User: How does this nanobody sit on its target, lysozyme?

Target: MTNLPTPGVDLIKEFEGCNLRAYPDPLTGGKPITIGWGATKKLDGSNWQLGETITQDEADKLLVTQLEKNYLPPLQKIPSWSDLTTNQKGAILSFSYNLGSNFYNASGFTSISRLLKNPELWSDAKEVERIFSLYCNPGSSVEVGLRRRRIAEAKLWLNHYSVQS

Starting design: QLQLQESGPGLVKPSETLSLTCTVSGGSINSYGIYWGWIRQPPGKGLEWIGHIVDDGETYYEPSLENRVTISVDTSKNQFSLKLSSVTAADTAVYYCARYNRGGYLLHRGQGTLVTVSS

Reply: All structures and binding outcomes here are computed predictions, with no assay behind them. Numbering runs sequentially along each chain, not by an antibody scheme.

In the binder's CDR1 loop, Tyr32 rests against target Asn70, Tyr71 and Ser101, and Ile34 against target Leu99 and Gly100. In CDR2, Glu58 forms a salt bridge with target Lys41, while Tyr60 lies on target Lys31 and Pro32. In CDR3, Tyr100 meets target Leu27, and Tyr105 meets target Val142. This design is the incumbent until a variant outranks it.

User: Will V54L let the binder engage the target more strongly?

Reply: No, it is predicted to bind about as strongly, so the incumbent stays. Binder Val54 has no stable contact, and the longer leucine only grazes target Pro32. Binder Tyr32 also loses a backbone hydrogen bond to target Tyr71.

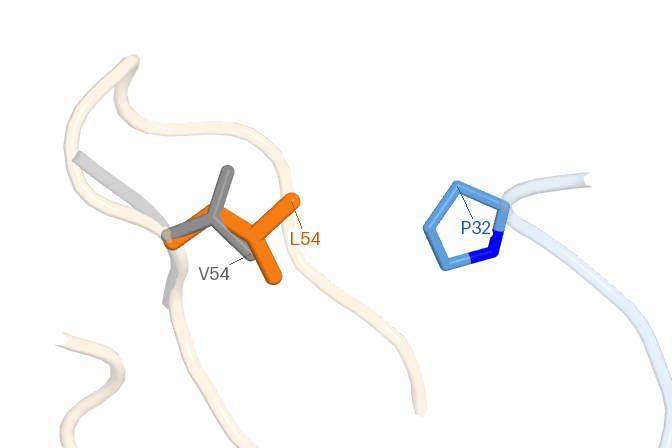
V54L is shown beside target Pro32, with the old side chain gray, the new one orange and the target blue. Dashes in these pictures mark polar contacts in a single prediction; some don't hold up in repeat predictions, and the text doesn't count them.

User: What does V54L+Y60H+R102H do to the binder's affinity?

Reply: It raises predicted affinity, and this variant becomes the incumbent. Binder Arg102 only skims the target, whereas the compact His102 ring settles against target Gly38 and Tyr97 and hydrogen-bonds to the latter. Binder His60 keeps the tyrosine's partners, and Leu54 makes no lasting contact. Elsewhere, the binder gains hydrogen bonds to target Asn70 and Asn98 and loses those to Tyr71. His102 is a plausible contributor, but the swaps are not separated here.

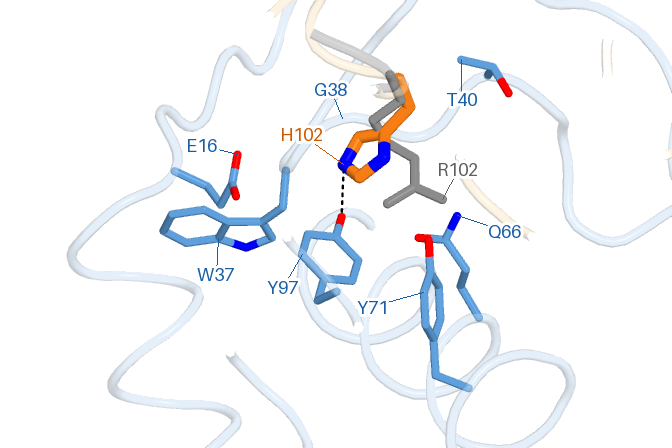
R102H is shown with target Gly38, Thr40, Tyr71 and Tyr97.

User: Tell me what G26N+Y105R+H108A does to affinity.

Reply: It lowers predicted affinity sharply. In the incumbent, Gly26 bonds backbone to backbone with target Gly108, Tyr105 covers target Val142 and Leu146, and His108 brushes target Asn137. The variant cannot be placed reliably, so its contacts are unknown. A charge on that nonpolar Val142 patch may be costly, though any of the swaps could be responsible.

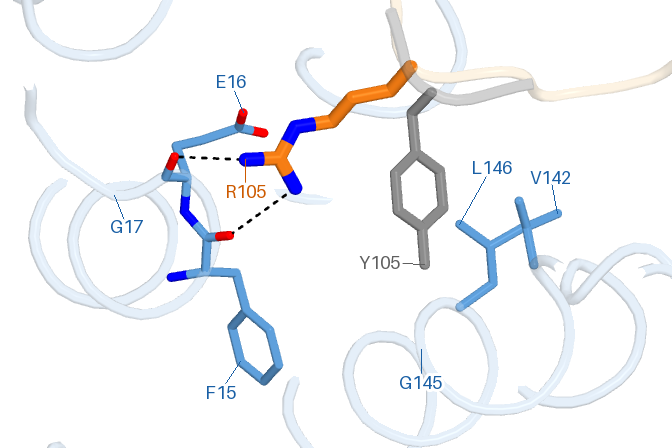
Y105R is shown with target Glu16, Val142 and Leu146.

User: Will H60E make the binder hold on more strongly?

Reply: No, less strongly, according to the prediction. Binder His60 lies against target Lys31 and Pro32, while glutamate keeps only Lys31 and forms no salt bridge with it. A ring probably suits this surface better than an acid, despite the nearby positive charge.

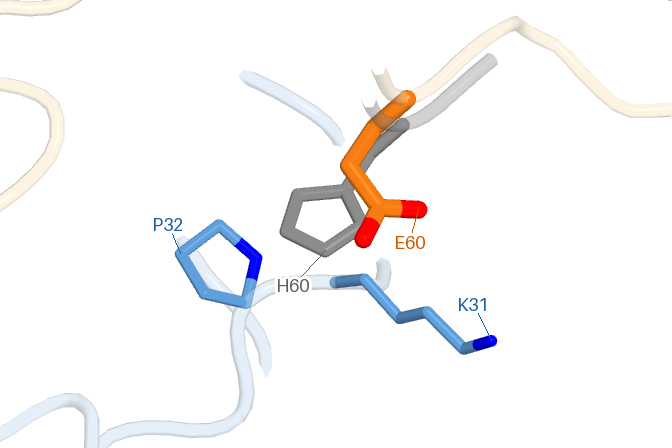
H60E is shown beside target Lys31 and Pro32.

User: What does H52S do to affinity?

Reply: It raises computed affinity and is carried into a new incumbent. Binder His52 only brushes target Thr28, Lys31 and Pro32, and serine retains just a light touch on Thr28. The gains are elsewhere: binder Tyr35 now presses against target Thr40 and hydrogen-bonds to it, and binder Leu54 reaches target Pro32. The smaller side chain may give its neighbours room to settle.

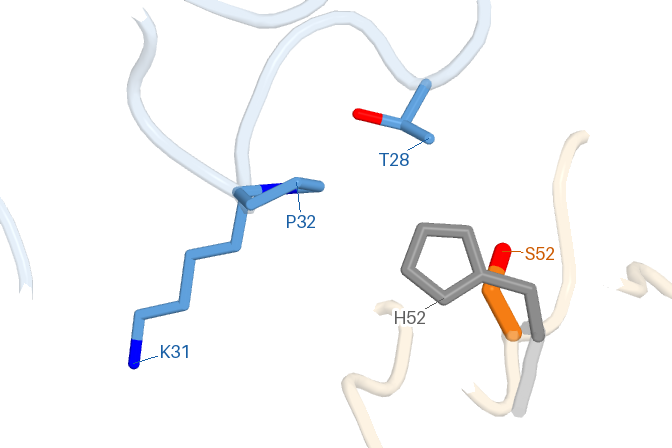
H52S is shown with target Thr28, Lys31 and Pro32.

User: Tell me how Y32F affects affinity.

Reply: It leaves predicted affinity about unchanged, and the incumbent keeps Tyr32. Removing the hydroxyl costs a hydrogen bond to target Asn70, but the ring still lies on target Gln66, Asn70 and Tyr71, and the backbone bonds to Ser101 survive. The hydroxyl therefore seems dispensable.

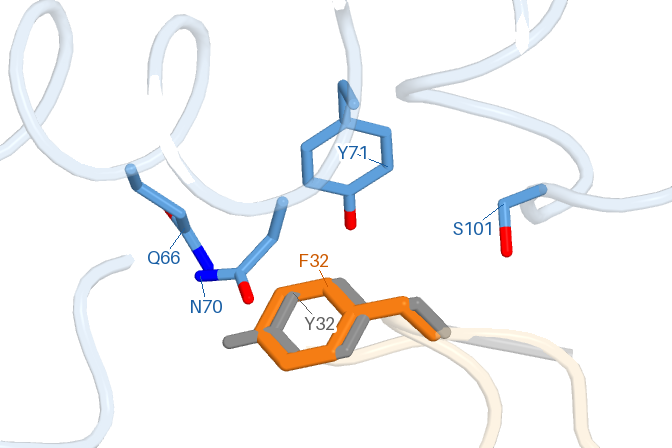
Y32F is shown with target Gln66, Asn70, Tyr71 and Ser101.

User: Will H102A strengthen binding?

Reply: No, modelled binding is far weaker. Binder His102 leans on target Tyr97, whereas alanine makes only glancing contact with target Asp25 and Thr40. Binder Tyr35 also loses its packing against Thr40. A methyl group is apparently too small to fill the space that the ring occupies.

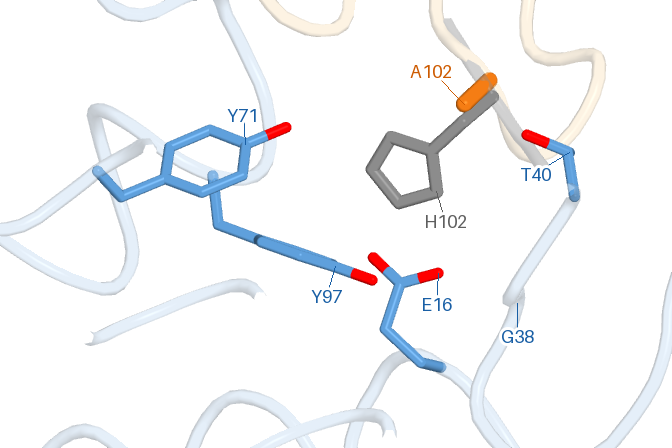
H102A is shown with target Gly38, Thr40 and Tyr97.

User: What does H60Y+Y105L+L107F do to affinity?

Reply: It lowers expected affinity greatly. Binder Tyr60 touches target Pro32 as well as Lys31, but Leu105 keeps target Val142 without Leu146. Binder Leu107 sits on target Leu99 and bonds through its backbone to Asn137; phenylalanine gives up both and merely grazes target Leu27. Despite some new contacts elsewhere, binder Tyr35 also lets go of target Thr40. A poor fit at 107 is plausible but not isolated.

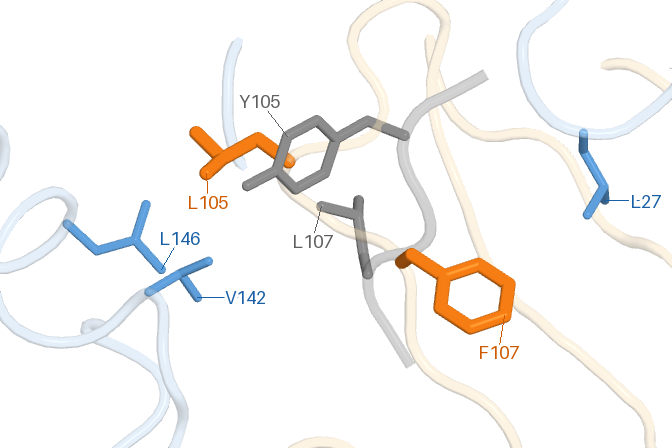
L107F and Y105L are shown with target Leu27, Val142 and Leu146, with the old binder laid onto the new pose.

User: Tell me what G26Y+G27L+H102M does to affinity.

Reply: Predicted affinity falls steeply. No dependable bound arrangement emerges to compare with the incumbent, where Gly26 bonds to target Gly108, Gly27 skims target Ala106 and His102 rests on target Tyr97. Replacing glycines restricts the shapes a loop can take, and methionine lacks histidine's polar ring. Either could matter.

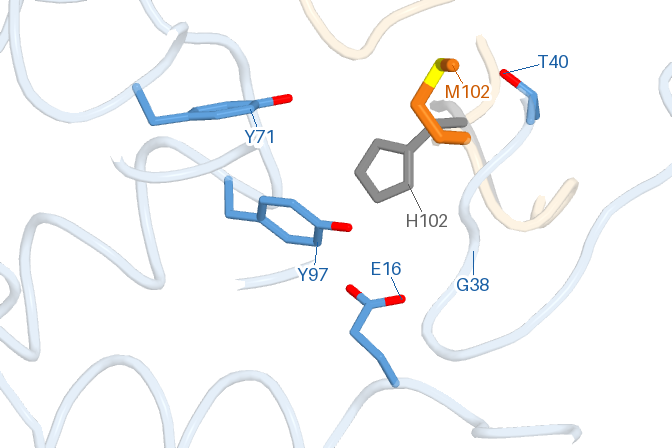
H102M is shown with target Gly38, Tyr71 and Tyr97.

User: Will G26L+Y32F+H102Y give stronger engagement?

Reply: No, the prediction is for much weaker binding. Binder Leu26 preserves the backbone bond to target Gly108 and adds contact with Ser107, while binder Phe32 loses only the bond to target Asn70. Binder residue 102 shifts from target Tyr97 to Thr40, and binder Tyr35 leaves Thr40 for target Asp25. Since Y32F alone is neutral, suspicion falls on the other swaps, perhaps on the larger Tyr102 displacing Tyr35.

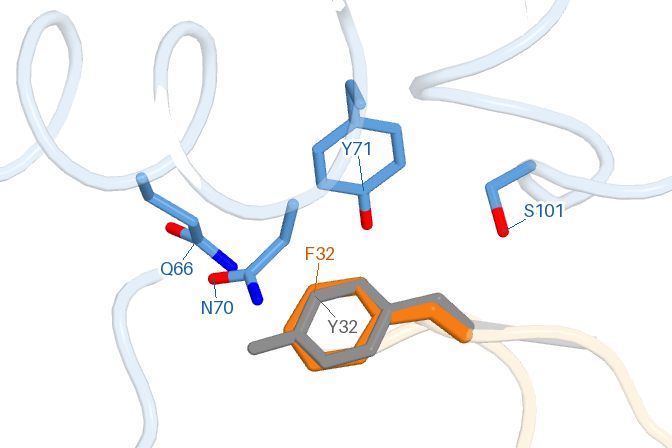
Y32F is shown beside target Gln66, Asn70, Tyr71 and Ser101.

User: What does Y105I do to affinity for the target?

Reply: It raises modelled affinity, making this variant the incumbent. Binder Tyr105 spans target Val142 and Leu146, while isoleucine rests on Val142 alone. In CDR1, Tyr32 trades its bond to target Asn70 for packing on Ser101, and binder Gly33 regains a backbone bond to target Tyr71. A compact, branched hydrophobe may let the whole binder seat better, though the local contacts alone do not explain the gain.

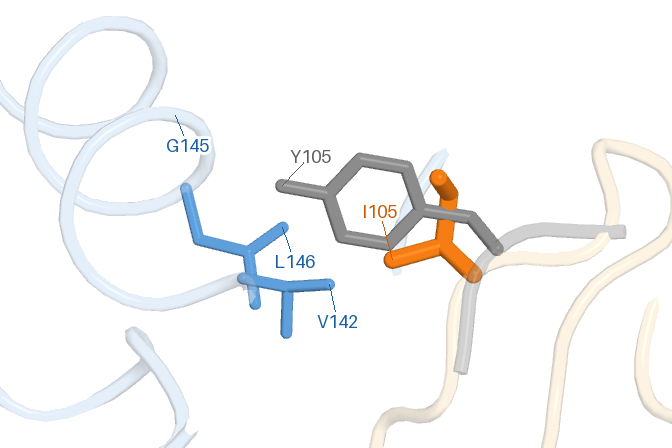
Y105I is shown with target Val142, Gly145 and Leu146.

User: Tell me the effect of Y32F+H102R+L107A on affinity.

Reply: It lowers computed affinity by a wide margin. The variant has no trustworthy placement on the target. In the incumbent, His102 hydrogen-bonds to the target backbone at Gly38 and Tyr97, and Leu107 lies against target Leu99 and Leu146. Arginine may fit the first site poorly, and alanine may underfill the second. Y32F, tolerated earlier, is a less likely cause.

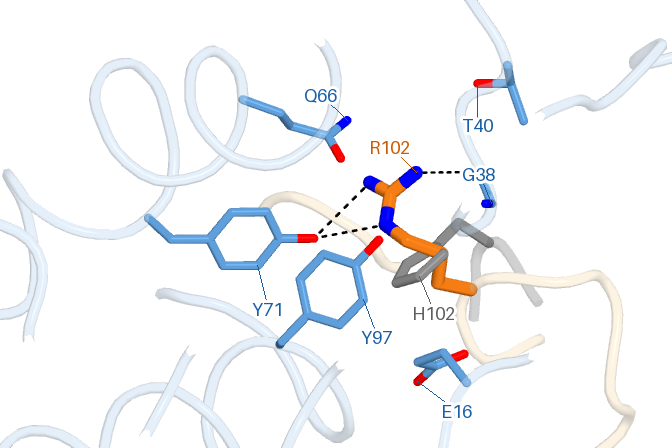
H102R is shown with target Glu16, Gly38 and Tyr97.

User: Will L107K let the binder grip more tightly?

Reply: No, it is expected to bind far less tightly. Binder Leu107 covers nonpolar target Leu99 and Leu146, with its backbone bonded to Asn137. The lysine variant's position is too uncertain to read contacts from, but burying a charge between leucines would probably be expensive.

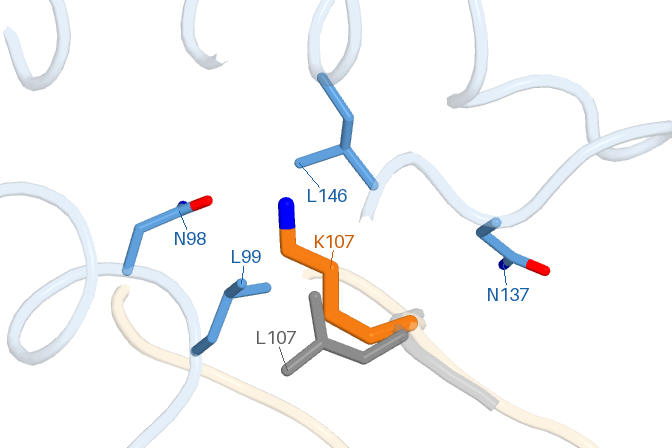
L107K is shown with target Leu99, Asn137 and Leu146, with the variant laid onto the earlier design's pose.

User: What does H60D do to the binder's affinity?

Reply: It lowers predicted affinity severely. Unlike binder His60, aspartate misses target Pro32, instead touching Gly30 and Lys31 and bonding to the Lys31 backbone. Binder Tyr35 and His102 gain hydrogen bonds, but CDR1 loses backbone bonds to target Tyr71 and Asn102. Together with H60E, this suggests that an acid is a poor substitute for the ring.

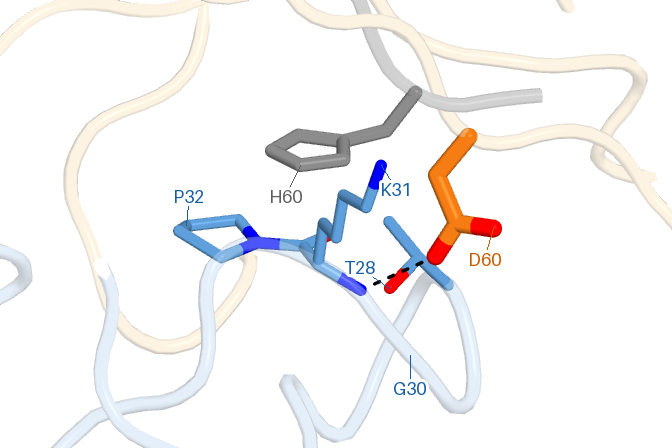
H60D is shown with target Gly30, Lys31 and Pro32.

User: Tell me what G33N does to affinity.

Reply: Modelled affinity drops a long way. Binder Gly33 bonds through its backbone to target Tyr71, whereas asparagine only brushes target Thr40, Gln66 and Tyr71. Binder Ser31 and Tyr32 lose their hydrogen bonds to target Ser101, although Tyr32 finds new ones to target Gln66 and Asn70. Adding a side chain seems to push the loop out of register.

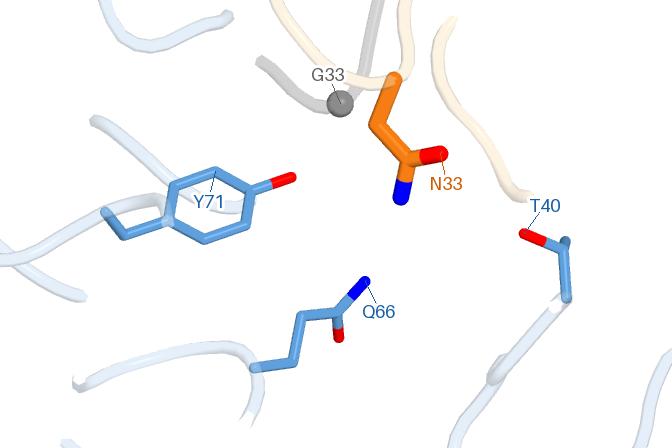
G33N is shown with target Thr40, Gln66 and Tyr71.

User: Will G104K let the binder engage more strongly?

Reply: No, much less strongly in the prediction. Binder Gly104 hardly reaches target Asp25, Pro26 and Leu27, while lysine lies against them and forms a salt bridge with Asp25. However, binder Tyr35 loses target Thr40, and binder Asp56 loses its salt bridge with target Lys41. The local gain apparently comes at the expense of the wider fit.

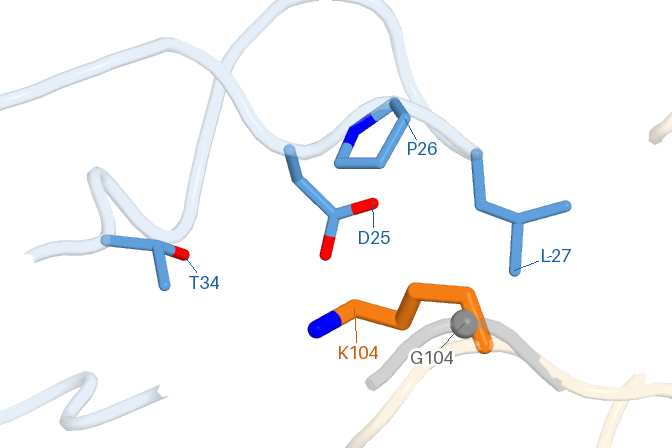
G104K is shown with target Asp25, Pro26 and Leu27.

User: Which design ranks highest overall?

Reply: The incumbent carrying H52S+V54L+Y60H+R102H+Y105I does. It is predicted to bind far better than the start, and its interface is modelled with confidence.

Final design: QLQLQESGPGLVKPSETLSLTCTVSGGSINSYGIYWGWIRQPPGKGLEWIGSILDDGETHYEPSLENRVTISVDTSKNQFSLKLSSVTAADTAVYYCARYNHGGILLHRGQGTLVTVSS

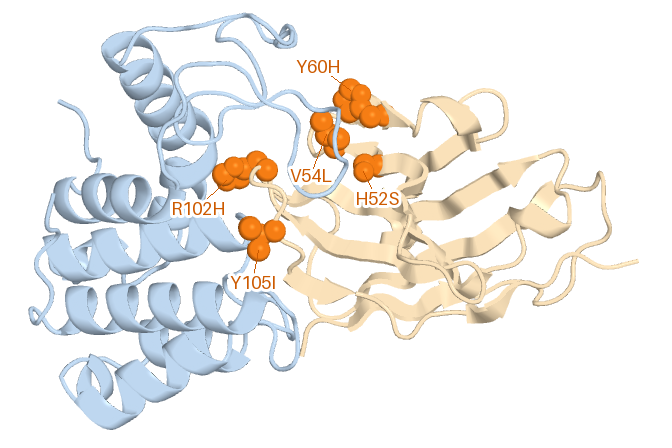
The whole final complex is shown with the target pale blue, the binder pale orange and the side chains that differ from the start as orange spheres.

User: What does this target want from a binder?

Reply: In CDR3, the predictions favor histidine at 102 against target Gly38 and Tyr97, isoleucine at 105 on target Val142, and leucine at 107 on target Leu99 and Leu146. In CDR1, they favor glycine at 33 and a backbone bonded to target Ser101, with either tyrosine or phenylalanine at 32. In CDR2, they favor a small serine at 52 and a ring such as histidine at 60, beside target Lys31 and Pro32. The best design also keeps binder Tyr35 on target Thr40 and pairs binder Asp56 and Glu58 with target Lys41.

The predictions disfavor acids at binder position 60, lysine at 104 or 107, alanine at 102 and asparagine at 33. More broadly, they favor side chains that let the loops sit together on the target over those that add a contact while dislodging others.